# Mutating a nanobody against an anti-sigma factor antagonist

The target is an anti-sigma factor antagonist from Desulfovibrionaceae.

Target sequence: MELIVTTTGPVTVLKIDGRLDSGSSKELEDKVMGVVTGGATKVVMDFGGVDYINSSGLRVLLMAFQHLKRGGGMLHLCDIKDYMREVFEISGYNELFPIFPDQAQAVAGFKG

Starting nanobody, numbered sequentially: EVQLVESGGGLVQAGGSLRLSCVASGIDIGGKQMAWYRQPPGNERDWVATIANDYPAYADSVKGRFTVSRDNAKNTLYLQMNSLEPEDTATYYCWDQRNRIWGQGTLVTVSS

Backbone model:
Amino acid sequence: MELIVTTTGPVTVLKIDGRLDSGSSKELEDKVMGVVTGGATKVVMDFGGVDYINSSGLRVLLMAFQHLKRGGGMLHLCDIKDYMREVFEISGYNELFPIFPDQAQAVAGFKG
Amino acid sequence: EVQLVESGGGLVQAGGSLRLSCVASGIDIGGKQMAWYRQPPGNERDWVATIANDYPAYADSVKGRFTVSRDNAKNTLYLQMNSLEPEDTATYYCWDQRNRIWGQGTLVTVSS
């Protein structure tokens, strides 16, 4: 799993590439929690390079969401492939996170 | 069969307001990612607004003037357009990202 962190104005973008399984989810957790505890409040996670996610990966998203929400921030998701979208729908996580088709719209959602 | 039908377009003077409606059938739009696009005469379709899990996002050109919303009981997506400018003249389309379905469009003409 590879993670690229960029900033667009006040928004932090995390681009994830690879699989989110039990091993890689630990790496994701460490990096994401470092970003959110370091002060980021508007976070976009881009799933364009993600082909697989299990319960460990979904838990990391929930942890980040809960932390951001307590600090007055929010987590936006984008670029989820159709198959992965079904995983979020079955788990009910699509109702927790605003999901946008791409980064531009996910970033714009913080300005609206 | 999934169908999106836009209405509410027409001729309006600059500074005026219109409310567009997009009635969906064959799907329940509640909690879904829905969007408005517009196609100015002789140009490509441009993104206008998205509503993702009730979180709106807007293109910079319409921010502060347009509001996207939905009424789950009526299975209808709305676009409230205020402070209209001649540059807003376009055919406006409703878009369902999950099913990749376009509506037929409704023409908005803003005269100076």

All structures and binding effects here are computed predictions, not measurements.

## Contacts from the three CDR loops

Trial 1 is Gln33Arg, in CDR1, where the glutamine packs against target Phe100. Predicted binding is greatly diminished. The mutant has no reliable pose, so the cause is uncertain, but a long, charged side chain may fit poorly beside this aromatic ring.

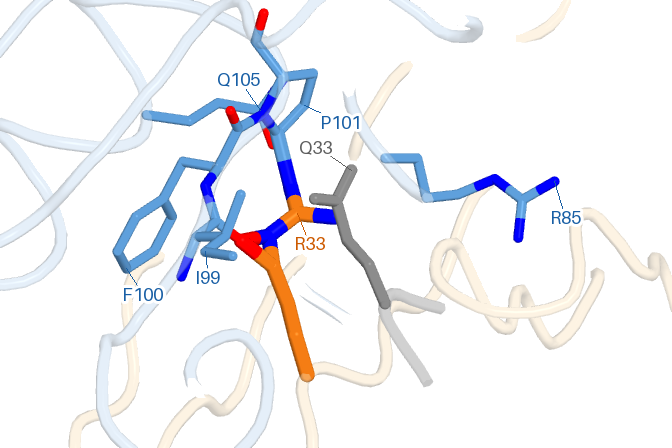
Gln33Arg near target Ile99, Phe100 and Pro101, with the old side chain gray, the new one orange and target residues blue. These views use one predicted model apiece and draw its polar contacts as dashes; the text follows the consensus of the predictions, so the two can differ.

Trial 2 pairs Pro56Asn with Arg98Tyr. Pro56, in CDR2, grazes target Gly109 and Gly112, while Arg98, in CDR3, forms a salt bridge with target Glu89. In this binder, the pair is predicted to reduce binding sharply, and no dependable pose emerges. Losing the salt bridge is a plausible cause, though the two mutations cannot be separated.

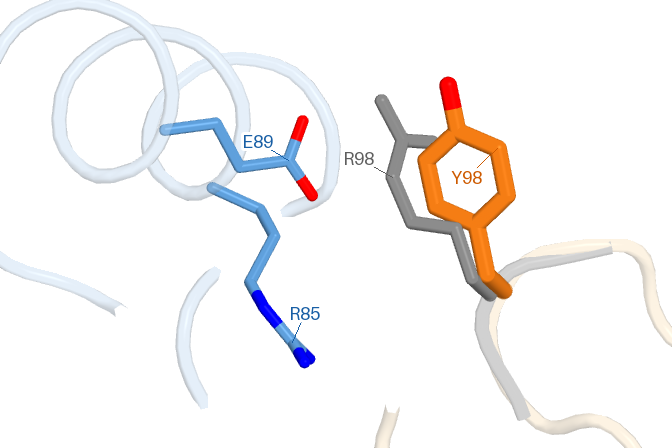
Arg98Tyr overlaid on the parent's pose, with target Arg85 and Glu89.

Trial 3 tries Tyr55Lys, replacing a CDR2 ring that rests on target Met74 and Pro98. Binding drops, per the model, and the pose is uncertain. A positive charge may be unwelcome on this patch.

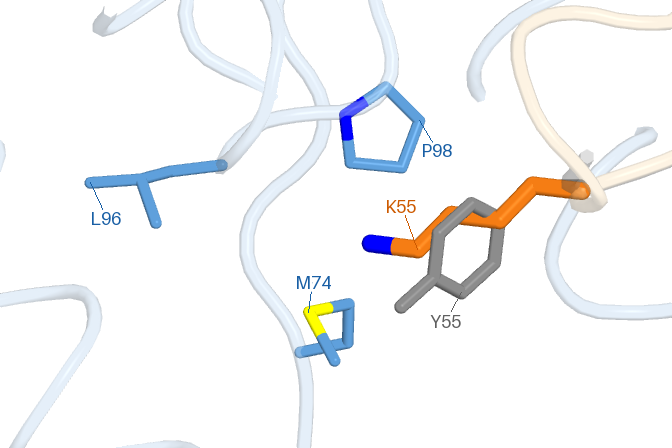
Tyr55Lys overlaid on the parent's pose, with target Met74, Leu96 and Pro98.

## The target segment from Glu95 to Pro101

Trial 4 is Ala52Val, in CDR2, where the alanine touches target Pro98 and Phe100. Predicted binding is enhanced, and the mutant becomes the parent for what follows. The pose shifts, placing the valine against target Glu95, Leu96, Phe97 and Pro98, where its extra nonpolar surface probably helps. Among other changes, binder Tyr55 gains a hydrogen bond to target His76, while binder Thr50 loses its contacts with target Phe100 and Gln105.

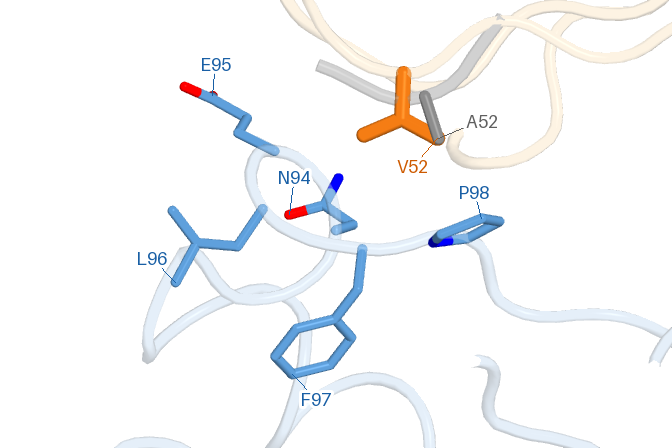
Ala52Val with target residues Asn94 to Pro98, the old binder overlaid on the new pose.

Trial 5 combines Gln33Thr and Gln97Asp. In the parent, Gln33 hydrogen-bonds to the backbone of target Ile99, and Gln97, in CDR3, only brushes target Arg85 and Ile99. Together they boost predicted binding, and both are carried forward. Thr33 keeps the backbone bond, Asp97 forms a salt bridge with Arg85, and both pack against target Pro101. The pose moves again, letting framework residues Tyr37 and Trp47 hydrogen-bond to target Gln105. The new charge pair looks favorable, but neither mutation can be credited alone.

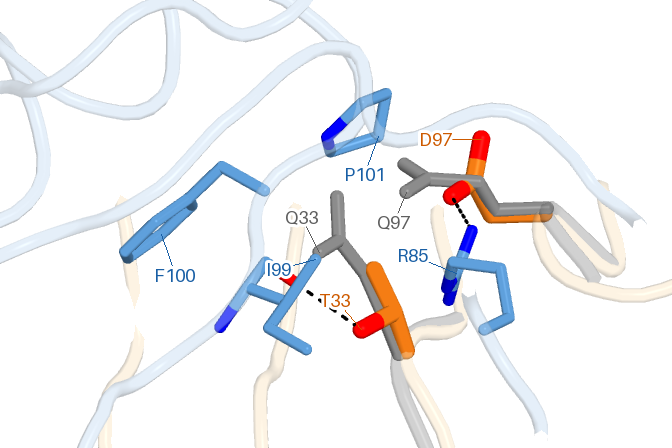
Gln33Thr and Gln97Asp with target Arg85, Ile99 and Pro101, the old binder overlaid on the new pose.

## Target Phe100 and the Gln105 helix

Trial 6 tries Thr50His. In the current parent, this CDR2 threonine again packs on target Phe100 and hydrogen-bonds to target Gln105. Modelled binding falls steeply, with no trustworthy pose. The imidazole ring is probably too bulky for the space.

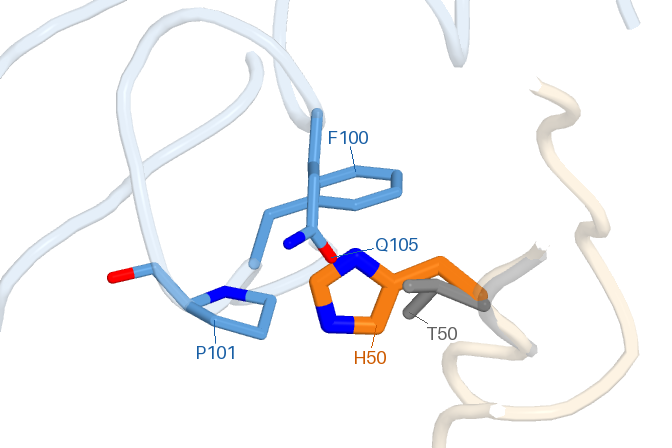
Thr50His overlaid on the parent's pose, with target Phe100, Pro101 and Gln105.

Trial 7 is Ala57Asp, in CDR2, where the methyl group meets target Ala108. Predicted binding is greatly diminished, and the complex cannot be placed with confidence. A larger, polar group likely suits this close nonpolar contact poorly.

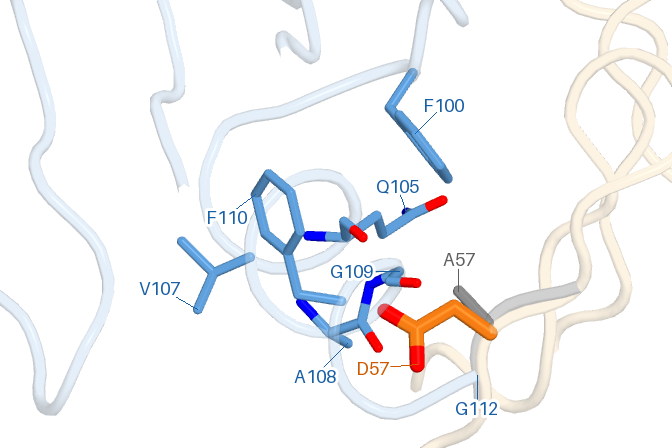
Ala57Asp overlaid on the parent's pose, near target Phe100, Gln105 and Ala108.

## The Arg85 helix and the Pro98 loop

Trial 8 is Arg98Asp. The arginine pairs with target Glu89 but also lies against the like-charged target Arg85. In this binder, the reversal is predicted to reduce binding severely. Asp98 forms a salt bridge with Arg85 but now sits near the negative Glu89, and binder Asp60 and Lys63 lose contact with target Lys111. Since binder Asp97 already pairs with Arg85, a second acid probably cannot make up for losing the bridge to Glu89.

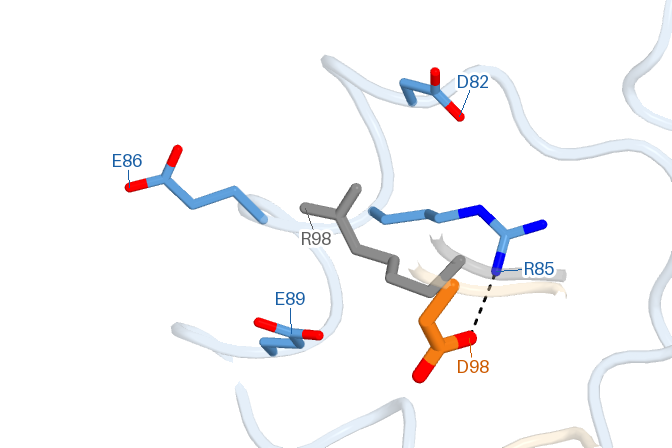
Arg98Asp with target Asp82, Arg85, Glu86 and Glu89.

Trial 9 tries Thr33Gly with Val52Ile. Thr33 holds the target's Ile99 backbone and Pro101, while Val52 now lies against target Pro98, Ile99 and Phe100. Binding drops sharply, per the model, and no convincing pose remains. Glycine gives up side-chain contacts and isoleucine may fit differently, but the blame cannot be divided.

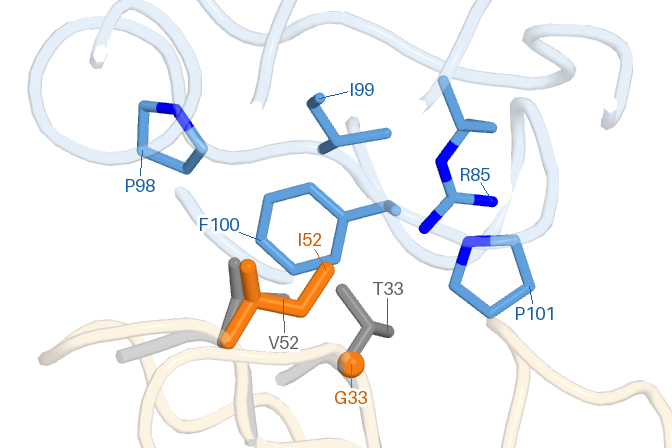
Thr33Gly and Val52Ile overlaid on the parent's pose, with target residues Pro98 to Pro101.

## The CDR2 face

Trial 10 is Thr50Val, which removes the hydroxyl from the residue contacting target Phe100 and Gln105. Predicted binding is essentially preserved, and the parent keeps threonine. Valine packs on target Phe100, Pro101 and Gln105 without the hydrogen bond. Given the histidine result, a compact shape seems to matter more here than polarity.

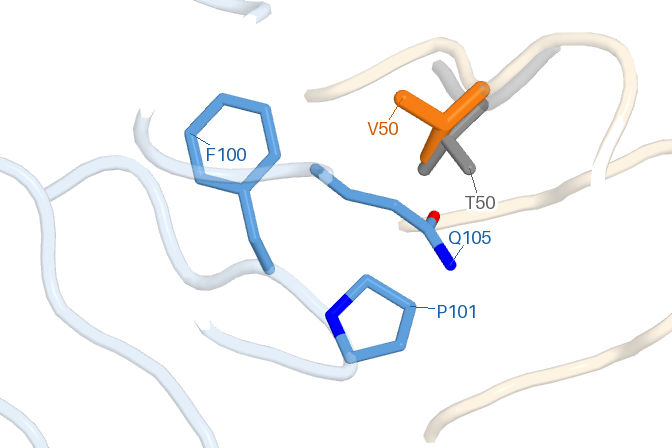
Thr50Val with target Phe100, Pro101 and Gln105.

Trial 11 is Tyr55Trp, enlarging the ring that lies on target Met74 and Pro98. In this binder, it does not appreciably alter predicted binding and is not kept. Tryptophan touches Met74 but not Pro98, so more aromatic surface apparently adds little.

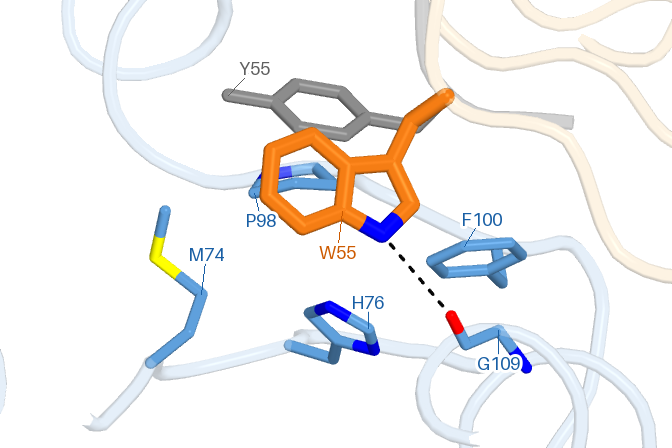
Tyr55Trp near target Met74, His76 and Pro98.

Trial 12 tries Asn53Tyr, at a CDR2 position only lightly in contact with target Asn94 and Glu95. Binding holds steady, per the model, so the parent stands. Tyrosine hydrogen-bonds to the backbone of both residues and packs on Glu95, while binder Asp60 loses its salt bridge to target Lys111. The new hydrogen bonds may do little more than replace bonds to water.

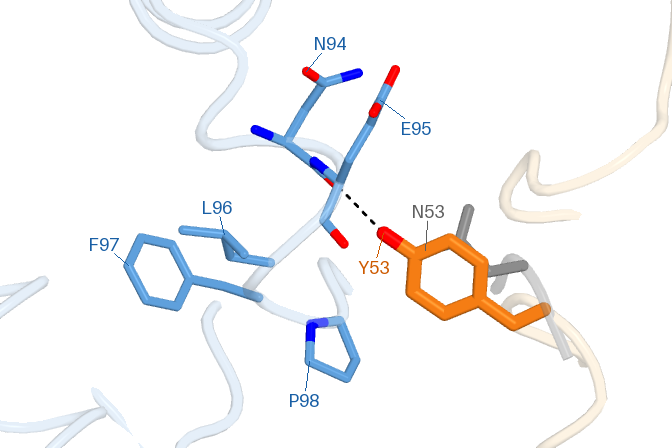
Asn53Tyr with target residues Asn94 to Pro98.

Trial 13 is Ala57Ser, adding a hydroxyl to the side chain facing target Ala108. Predicted binding is greatly diminished. Serine still touches Ala108, and the only contact lost is between binder Lys63 and target Lys111, which hardly explains so large a drop. As with aspartate, burying a polar group here may be costly.

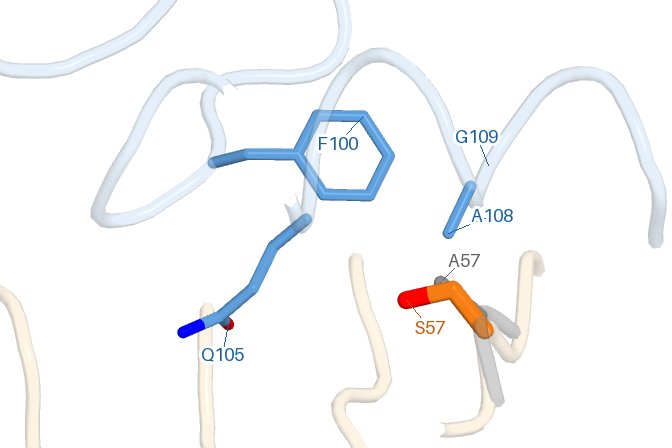
Ala57Ser near target Phe100, Gln105 and Ala108.

Trial 14 is Pro56Ala, where the proline skims target Gly109 and Gly112. In this binder, it leaves predicted binding about the same and is not adopted. Alanine makes similarly faint contacts, now including target Ala108, which suggests a peripheral position that does not require proline.

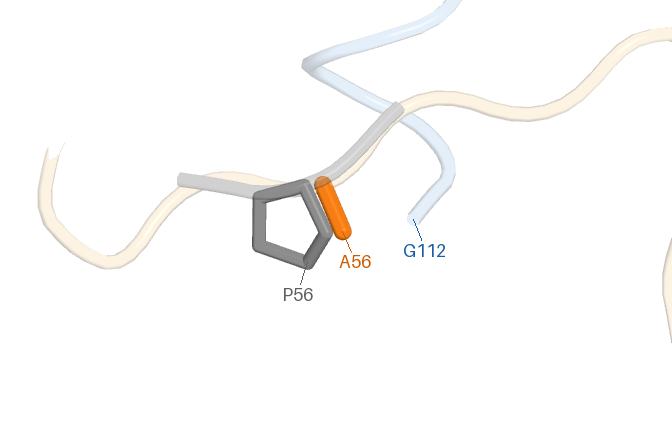
Pro56Ala with target Gly112.

Trial 15 tries Tyr55Glu, putting an acid in place of the ring on target Met74 and Pro98. Binding rises, per the model, and this mutant is the new parent. Glutamate gives up that packing and hydrogen-bonds to target His76, while the salt bridge from binder Asp60 to target Lys111 is lost. A hydrogen-bond acceptor with negative charge appears to suit the histidine, which fits the decline with lysine and the neutral result with tryptophan.

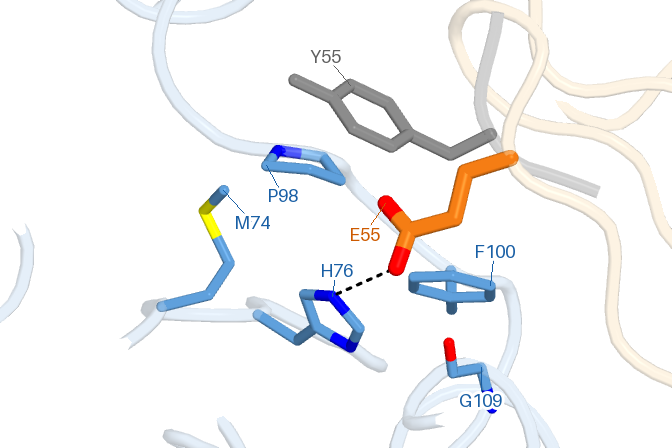
Tyr55Glu near target Met74, His76 and Pro98.

## The target stretch from Asn94 to Gln105

Trial 16 is Val52Trp, where the valine contacts target Pro98, Ile99 and Phe100. Predicted binding is preserved, and valine stays. Tryptophan lies along target Glu95, Leu96, Phe97 and Pro98 instead, apparently trading one patch for another. Its tolerance argues against a simple size limit at this position.

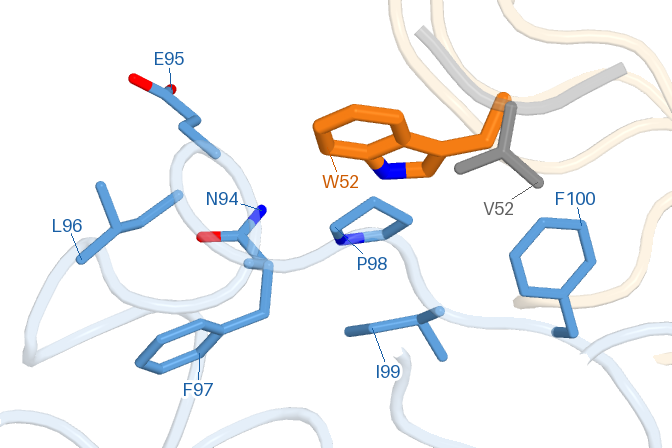
Val52Trp with target residues Asn94 to Phe100.

Trial 17 combines Thr33Leu and Thr50Leu. Thr33 contacts target Ile99 and Pro101, and Thr50 contacts target Phe100 and Gln105, each making a hydrogen bond. In this binder, the pair greatly reduces predicted binding and leaves the pose unresolved. Crowding is plausible, since the smaller valine is tolerated at position 50, but either leucine could be responsible.

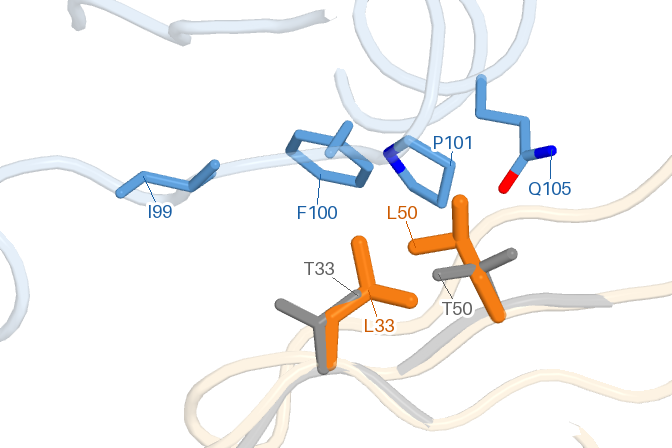
Thr33Leu and Thr50Leu overlaid on the parent's pose, with target Ile99, Phe100, Pro101 and Gln105.

Trial 18 tries Asn53Phe, where the asparagine makes only glancing contact with target Asn94, Glu95 and Pro98. Binding rises, per the model, and the mutation is kept. Phenylalanine packs across target Glu95, Leu96, Phe97 and Pro98. Tyrosine, on an earlier parent, made backbone hydrogen bonds with no gain, so broad nonpolar packing is the likely benefit.

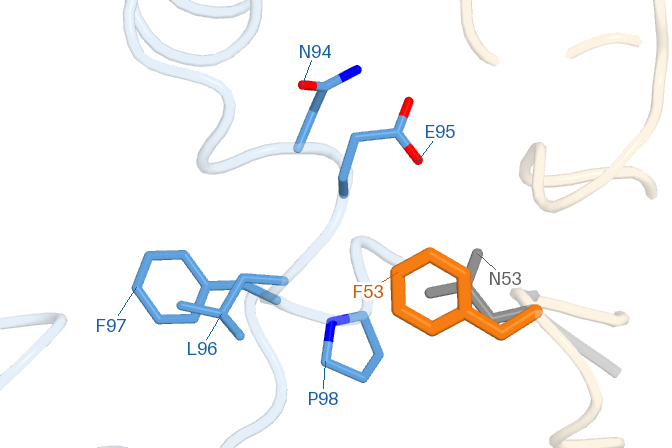
Asn53Phe with target residues Asn94 to Pro98.

## The whole interface

The best design is the trial 18 mutant, carrying Gln33Thr, Ala52Val, Asn53Phe, Tyr55Glu and Gln97Asp. Its predicted binding is far better than the starting nanobody's, and its interface is modelled with confidence.

Final sequence: EVQLVESGGGLVQAGGSLRLSCVASGIDIGGKTMAWYRQPPGNERDWVATIVFDEPAYADSVKGRFTVSRDNAKNTLYLQMNSLEPEDTATYYCWDDRNRIWGQGTLVTVSS

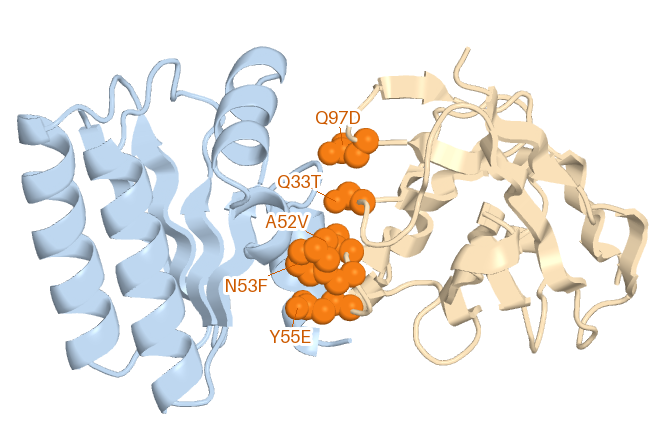
The final complex, with the target pale blue, the binder pale orange and side chains that differ from the start as orange spheres.

The predictions favor nonpolar cover for the target's Glu95 to Phe100 stretch, supplied by binder Val52 and Phe53. Beside it, they favor compact side chains: threonine at binder position 33 for target Ile99 and Pro101, threonine or valine at 50 for target Phe100 and Gln105, and alanine at 57 for target Ala108. Framework Tyr37 and Trp47 add hydrogen bonds to target Gln105.

Around this center, the favored design places Glu55 at target His76 and pairs Asp97, Arg98 and Arg100 with target Arg85, Glu89 and Asp82, respectively. The predictions disfavor arginine at binder position 33, histidine at 50, lysine at 55, polar groups at 57 and an acid at 98.